A single aspartate stood out at the binding site on the target, an ASCH domain-containing protein from Cytophagales. It lay in a loop and was the only acidic residue on a surface made largely of lysines, tyrosines and aliphatic side chains. All structures and binding effects described here were computed, not measured in a laboratory.

Target sequence: MATNKNRVKKYIAESINLEDIYYESILSKTKTTTIRIGYVIFNDITTNLTFNSKPTIKAIIKKLDYSKTFRALDKNDAVNDGYESVDKLKNDLKKYYPDIEDDSPLTIITFLPL

Starting minibinder, 64 residues: MLKDVFPEIEEVFSEEELDKIRRELLESSNKAKVRKDGKIYSFKRIGDKMYASVHDEKVEELFQ

A model of the two together, with the target as the first chain:
Amino acid sequence: MATNKNRVKKYIAESINLEDIYYESILSKTKTTTIRIGYVIFNDITTNLTFNSKPTIKAIIKKLDYSKTFRALDKNDAVNDGYESVDKLKNDLKKYYPDIEDDSPLTIITFLPL
Amino acid sequence: MLKDVFPEIEEVFSEEELDKIRRELLESSNKAKVRKDGKIYSFKRIGDKMYASVHDEKVEELFQ
Repeated sequence: MATNKNRVKKYIAESINLEDIYYESILSKTKTTTIRIGYVIFNDITTNLTFNSKPTIKAIIKKLDYSKTFRALDKNDAVNDGYESVDKLKNDLKKYYPDIEDDSPLTIITFLPL
Repeated sequence: MLKDVFPEIEEVFSEEELDKIRRELLESSNKAKVRKDGKIYSFKRIGDKMYASVHDEKVEELFQ
């Protein structure tokens, strides 16, 4: 059960998969980020935002921010991610990442739909 | 073009550096990458538009 810090997830992503519920907020630019546990990089600054039942959105990766841990998420991070509060953001992150811890490193991905 | 996507770019790069980036995007390839002040800036031309992406250079140490 002990989580070793050398098990921090790191990978090269080819797309960004998102829940359908975020589609409209992404188009309206009220959600401009998505958050992943660990470290993610992209080989190209263009990528696809993919959904289960919504059309794919082509986007630019404007920024990859590796400076935050789960504990350090603040109100501005939550608003950019389309949430009204840090608590609601953190609750959803725990749903997606049940093993997330306060010191878990995050990648905050800022995207721009084309 | 670059100002539209990255408004502070003139505060990060000199005019000479910006001219070099523009030339690379227009004349040599659709892509350019520049490391400056601990960050990696990746540029891409798509049609008549130019886009930029930025991330902290230290992440590369994790992927070596």

That aspartate, target Asp44, formed salt bridges with binder Lys31 and Lys44. The binder's third strand paired with the target's backbone through Val54, while Phe63, on its third helix, lay against target Lys10, Tyr11, Tyr39 and Ile41. Each step was compared with the working design, the best found up to then.

## Step 1: Glu11

Glu11→Lys left predicted affinity essentially unchanged and was not kept. Neither side chain at this first-helix position held a steady contact with the target, which may explain why reversing the charge mattered little.

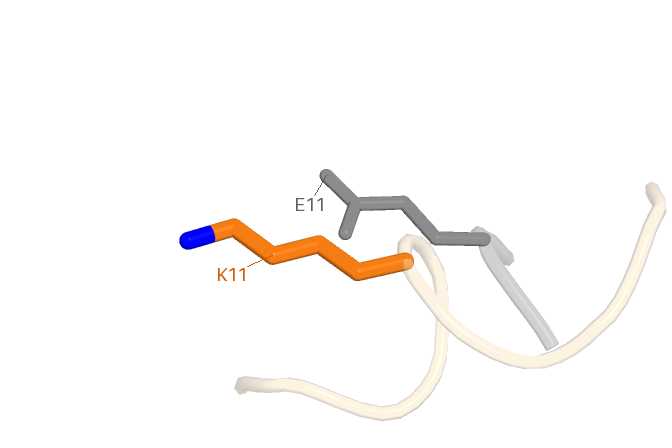
Binder Glu11→Lys, with no target residue near enough to draw; close-ups show the old side chain in gray, the new in orange and target residues in blue. Only one of the repeated predictions is pictured each time, with dashes for its possible hydrogen bonds; the text counts only contacts that most of the models share.

## Step 2: Phe63

Phe63→Val decreased predicted affinity. The ring had spanned target Lys10, Tyr11, Tyr39 and Ile41, whereas the variant could not be placed reliably. Valine was probably too small to cover this broad patch.

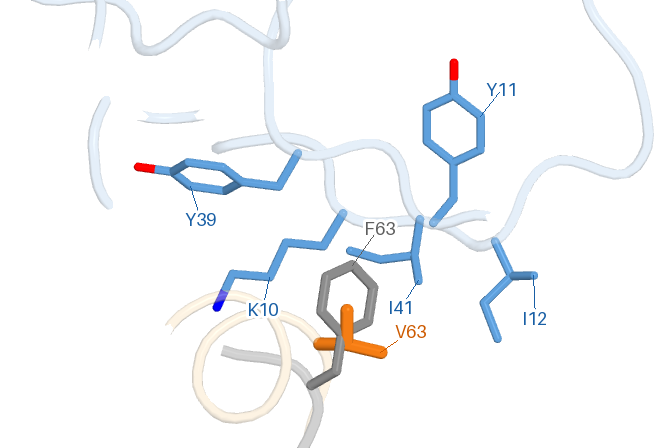
Phe63→Val beside target Lys10, Tyr11, Tyr39 and Ile41.

## Step 3: Ser42

With Ser42→Asp, predicted affinity increased, and the variant became the working design. On the second strand, serine had only grazed target Ile45, and aspartate rested against it. Binder Tyr51 also reached target Leu112, while binder Lys44 lost its packing against target Thr46. These small shifts offered no clear explanation.

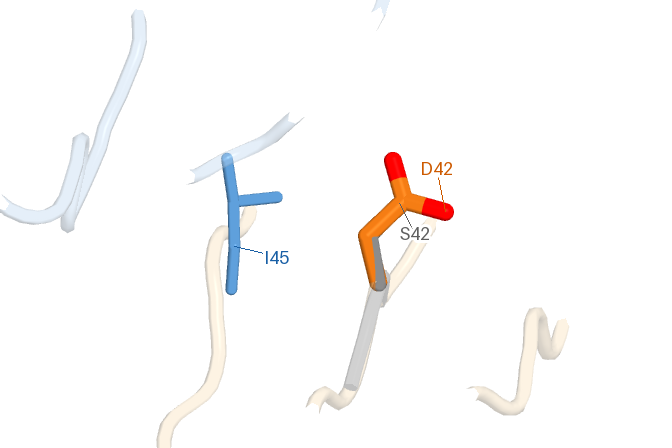
Ser42→Asp beside target Ile45.

## Step 4: Tyr51

Predicted affinity decreased after Tyr51→Pro. The third-strand tyrosine had covered target Ile60, Leu112 and Leu114, but the binder now docked differently, with proline against target Ser67. Proline lacks both the aromatic ring and a backbone NH, so it may have disturbed the packing and the strand alike.

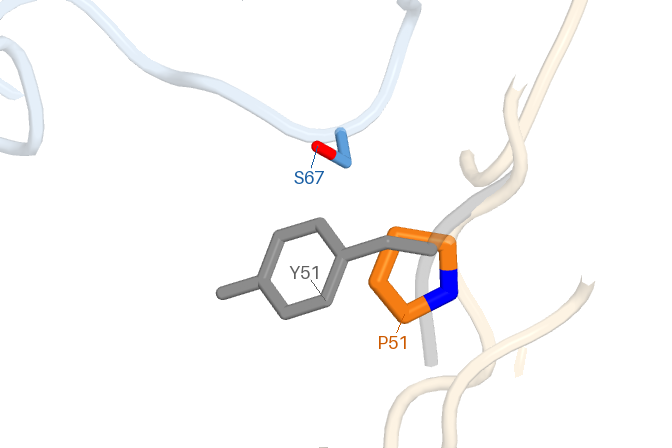
Tyr51→Pro near target Ser67, with the old binder laid onto the new pose.

## Step 5: Asp4 and Lys44

Together, Asp4→Asn and Lys44→Asn increased predicted affinity, and both were carried forward. Loop position 4 had no lasting target contact before or after. Binder Asn44 replaced the salt bridge to target Asp44 with a hydrogen bond, as a neutral amide can, and kept the hydrogen bond to target Thr46 and the packing on Ile45.

Binder Phe6 also settled onto target Ile60, Lys62 and Leu112, while binder Tyr51 let go of Leu112. This added nonpolar contact may have helped, but neither swap could be credited alone.

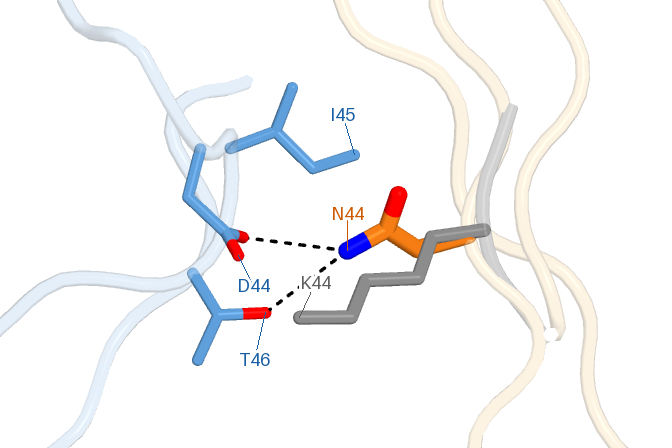
Lys44→Asn with target Asp44, Ile45 and Thr46.

## Step 6: Phe63

Phe63→Ile brought a decrease in predicted affinity. Isoleucine still touched target Tyr39 and Ile41, and its backbone hydrogen-bonded to Lys10, but the packing against Lys10 and Tyr11 was gone. Hydrophobic character alone apparently could not replace a broad ring.

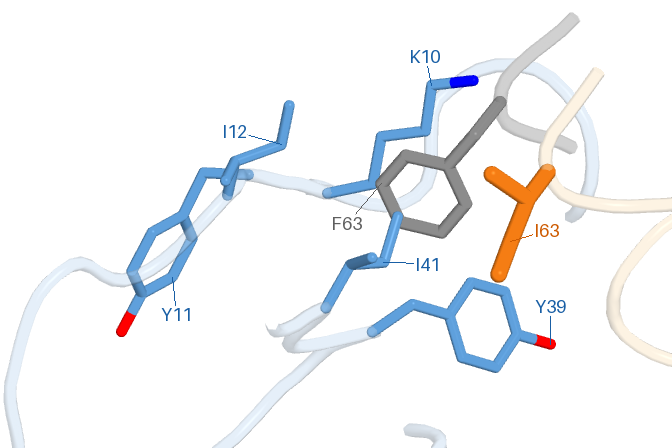
Phe63→Ile beside target Lys10, Tyr11, Tyr39 and Ile41.

## Step 7: Ile46 and Tyr51

Ile46→Lys with Tyr51→Phe decreased predicted affinity sharply. Binder Ile46, on the second strand, had brushed target Thr46, Ile60 and Leu114, and Tyr51 had rested on the latter two. In an altered pose, the lysine hydrogen-bonded to the backbone of target Ser67 and the phenylalanine packed against that residue. Either the new charge beside a nonpolar patch or the lost hydroxyl could have been responsible.

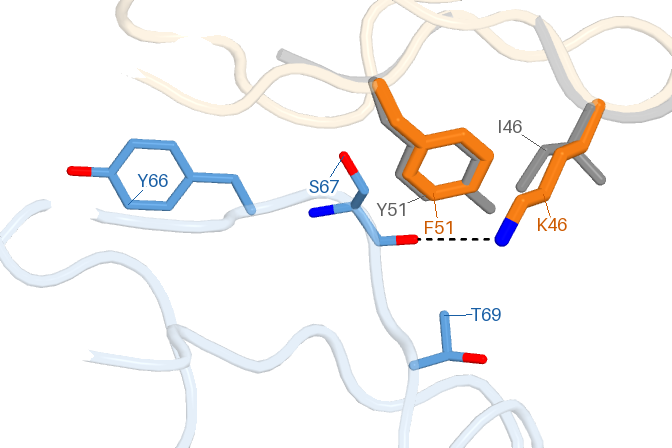
Ile46→Lys and Tyr51→Phe near target Tyr66, Ser67 and Thr69, with the old binder laid onto the new pose.

## Step 8: Glu8 and Tyr51

Combining Glu8→Ala with Tyr51→Trp caused a large decrease in predicted affinity, and no dependable pose emerged. Alanine could not form the salt bridge that Glu8, on the first helix, had made with target Lys62, and tryptophan added bulk beside target Ile60 and Leu114. This step could not separate the two effects.

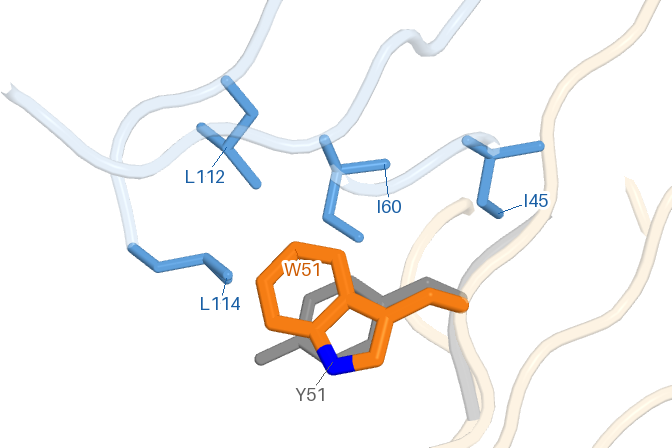
Tyr51→Trp laid onto the earlier pose, with target Ile45, Ile60, Leu112 and Leu114.

## Step 9: Phe43 and Phe63

Predicted affinity decreased greatly with Phe43→Met and Phe63→Leu. Second-strand position 43 lost its faint contact with target Ile45, and binder Leu63 retained only Ile41 from the patch the ring had covered. Binder Asn44 also lost its hydrogen bond to target Asp44. The reduced coverage echoed step 6, though the methionine may have contributed.

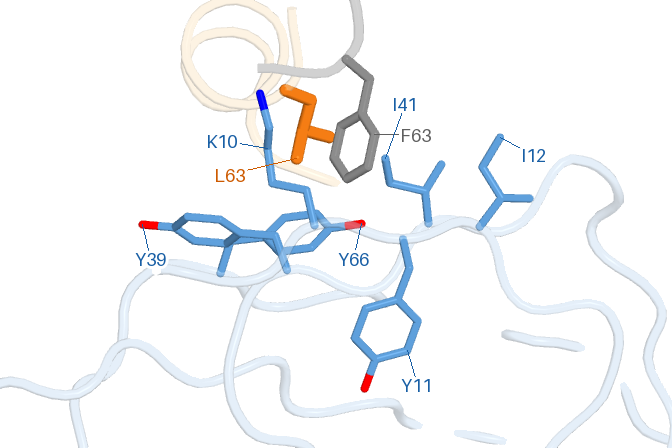
Phe63→Leu near target Lys10, Tyr11, Tyr39, Ile41 and Tyr66.

## Step 10: Val5 and Phe43

Val5→Phe and Phe43→Met together gave a steep decrease in predicted affinity, leaving the binder's placement uncertain. Val5, in a loop, had only skimmed target Leu112, as Phe43 had target Ile45. Such light contacts did not account for the loss.

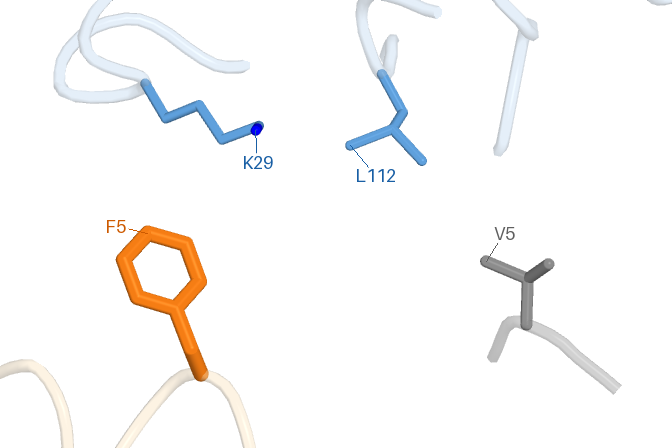
Val5→Phe laid onto the earlier pose, near target Lys29 and Leu112.

## Step 11: Val54

Val54→Ala decreased predicted affinity substantially, and no reliable complex was found. Valine had made backbone hydrogen bonds with target Lys62 and Leu64 and packed against Lys63. Alanine has the same backbone groups, so the likely causes were its smaller side chain and weaker preference for strands.

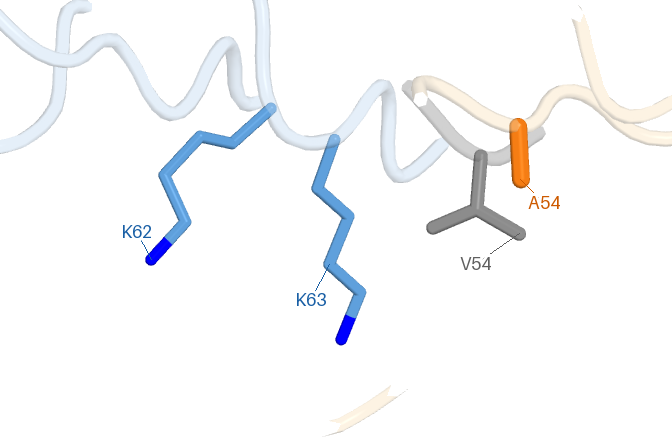
Val54→Ala with target Lys62 and Lys63.

## Step 12: Asp42 and Phe63

A large decrease in predicted affinity followed Asp42→Glu with Phe63→Val, and the pose was unresolved. Asp42 had by now been only marginally in touch with target Ile45, while Phe63 still covered its patch. Valine had already been unfavorable alone, so the glutamate's share remained unknown.

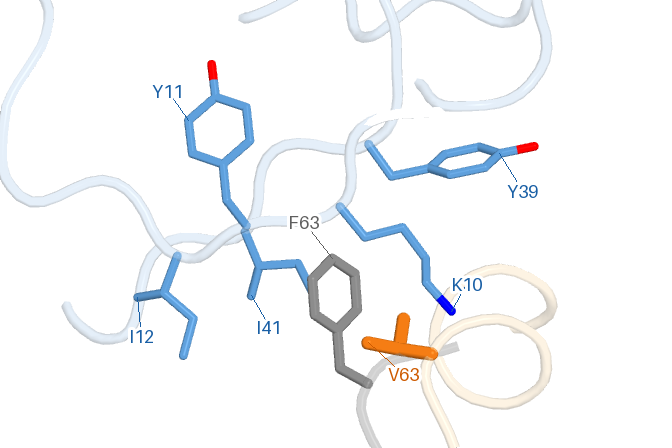
Phe63→Val near target Lys10, Tyr11, Tyr39 and Ile41.

## Step 13: Phe6

Phe6→Met decreased predicted affinity markedly. Methionine kept the contact with target Lys62 but lost Ile60 and Leu112, and binder Asn44 no longer hydrogen-bonded to target Asp44. Binder Tyr51 regained Leu112, evidently without compensating. A flat, rigid ring seemed to suit this surface better than a flexible chain.

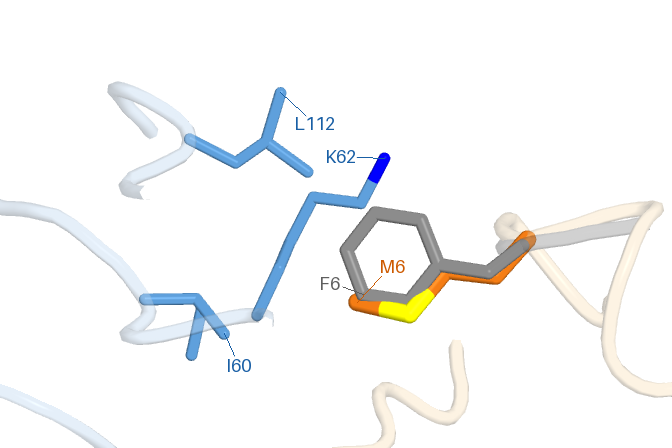
Phe6→Met with target Ile60, Lys62 and Leu112.

## Step 14: Asp42

Asp42→Ala increased predicted affinity and entered the working design. Both residues made only glancing contact with target Ile45, so the contacts did not explain the gain. Since aspartate had itself improved on serine, a simple preference for small or uncharged residues did not fit either.

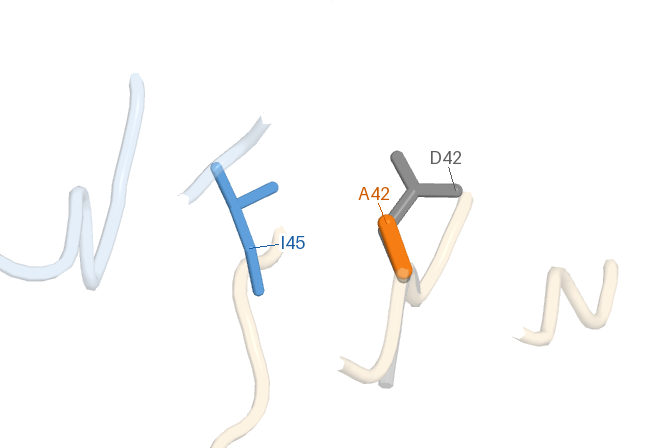
Asp42→Ala beside target Ile45.

## Step 15: Phe43

After Phe43→Tyr, predicted affinity decreased steeply. Both rings merely grazed target Ile45, leaving the cause unclear. The hydroxyl may have disturbed the binder's own packing.

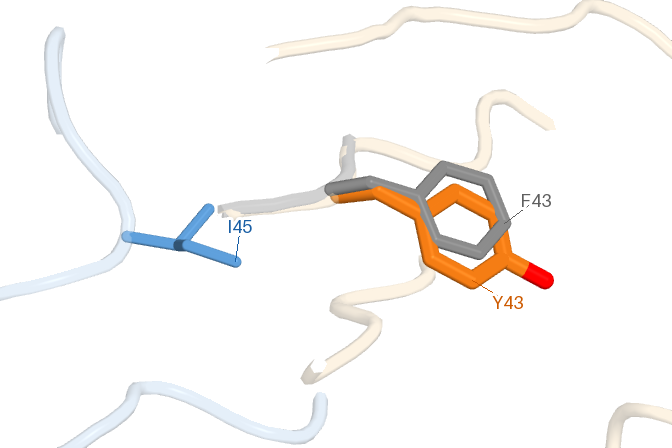
Phe43→Tyr beside target Ile45.

## Step 16: Tyr51

Tyr51→Trp, made alone, produced a large decrease in predicted affinity. Tyrosine had lain on target Ile60 and Leu114, but the variant had no trustworthy pose. The larger ring probably fitted poorly, which could also have sufficed to cause the loss in step 8.

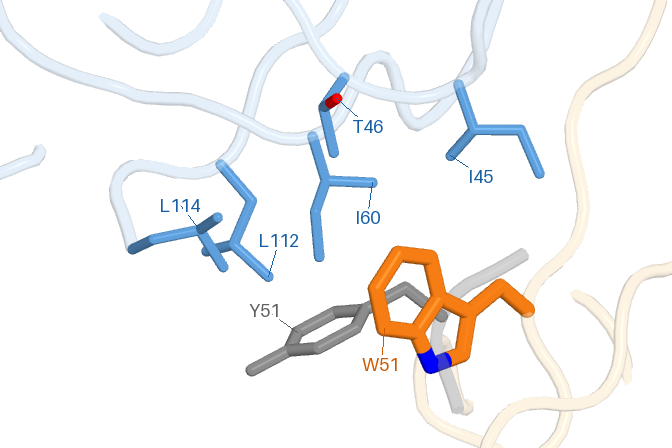
Tyr51→Trp with target Ile45, Thr46, Ile60, Leu112 and Leu114.

## Step 17: Glu8 and Lys31

Glu8→Phe with Lys31→Glu decreased predicted affinity greatly. The salt bridges from Glu8 to target Lys62 and from first-strand Lys31 to target Asp44 both vanished. The binder shifted, setting Phe8 against target Val8, Tyr39 and Tyr66 and leaving Glu31 without a stable partner. Repulsion from Asp44 was plausible, but neither swap was tested alone.

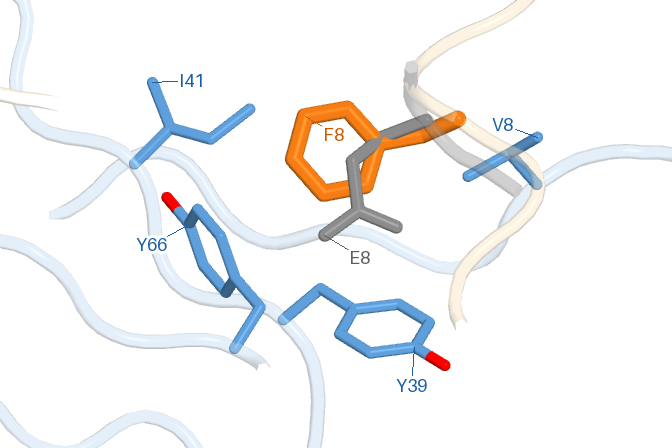
Glu8→Phe near target Val8, Tyr39, Ile41 and Tyr66, with the old binder laid onto the new pose.

## What the target favored

The best design, from step 14, carried Asp4→Asn, Ser42→Ala and Lys44→Asn. Its predicted affinity was far higher than that of the starting design, and its interface was modelled with confidence.

Final sequence: MLKNVFPEIEEVFSEEELDKIRRELLESSNKAKVRKDGKIYAFNRIGDKMYASVHDEKVEELFQ

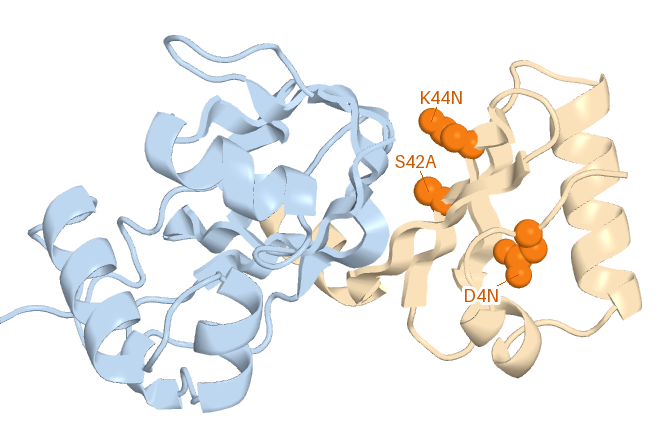
The final complex, with the target in pale blue, the binder in pale orange and side chains that differ from the start as orange spheres.

The predictions favored a paired strand, with valine at binder position 54 along target Lys62 to Leu64, supported by specific aromatic residues. These were Phe6 on target Ile60, Lys62 and Leu112, Tyr51 on target Ile60 and Leu114, and Phe63 on target Lys10, Tyr11, Tyr39 and Ile41. Alanine did best among the residues tried at binder position 42.

The favored design also paired binder Glu8 with target Lys62, and offered target Asp44 both the charge of Lys31 and a neutral hydrogen-bonding Asn44, although these positions were only ever changed alongside others. The predictions argued against removing those salt bridges together, and against aliphatic residues at binder position 63, methionine at 6, alanine at 54, tyrosine at 43, and proline or tryptophan at 51.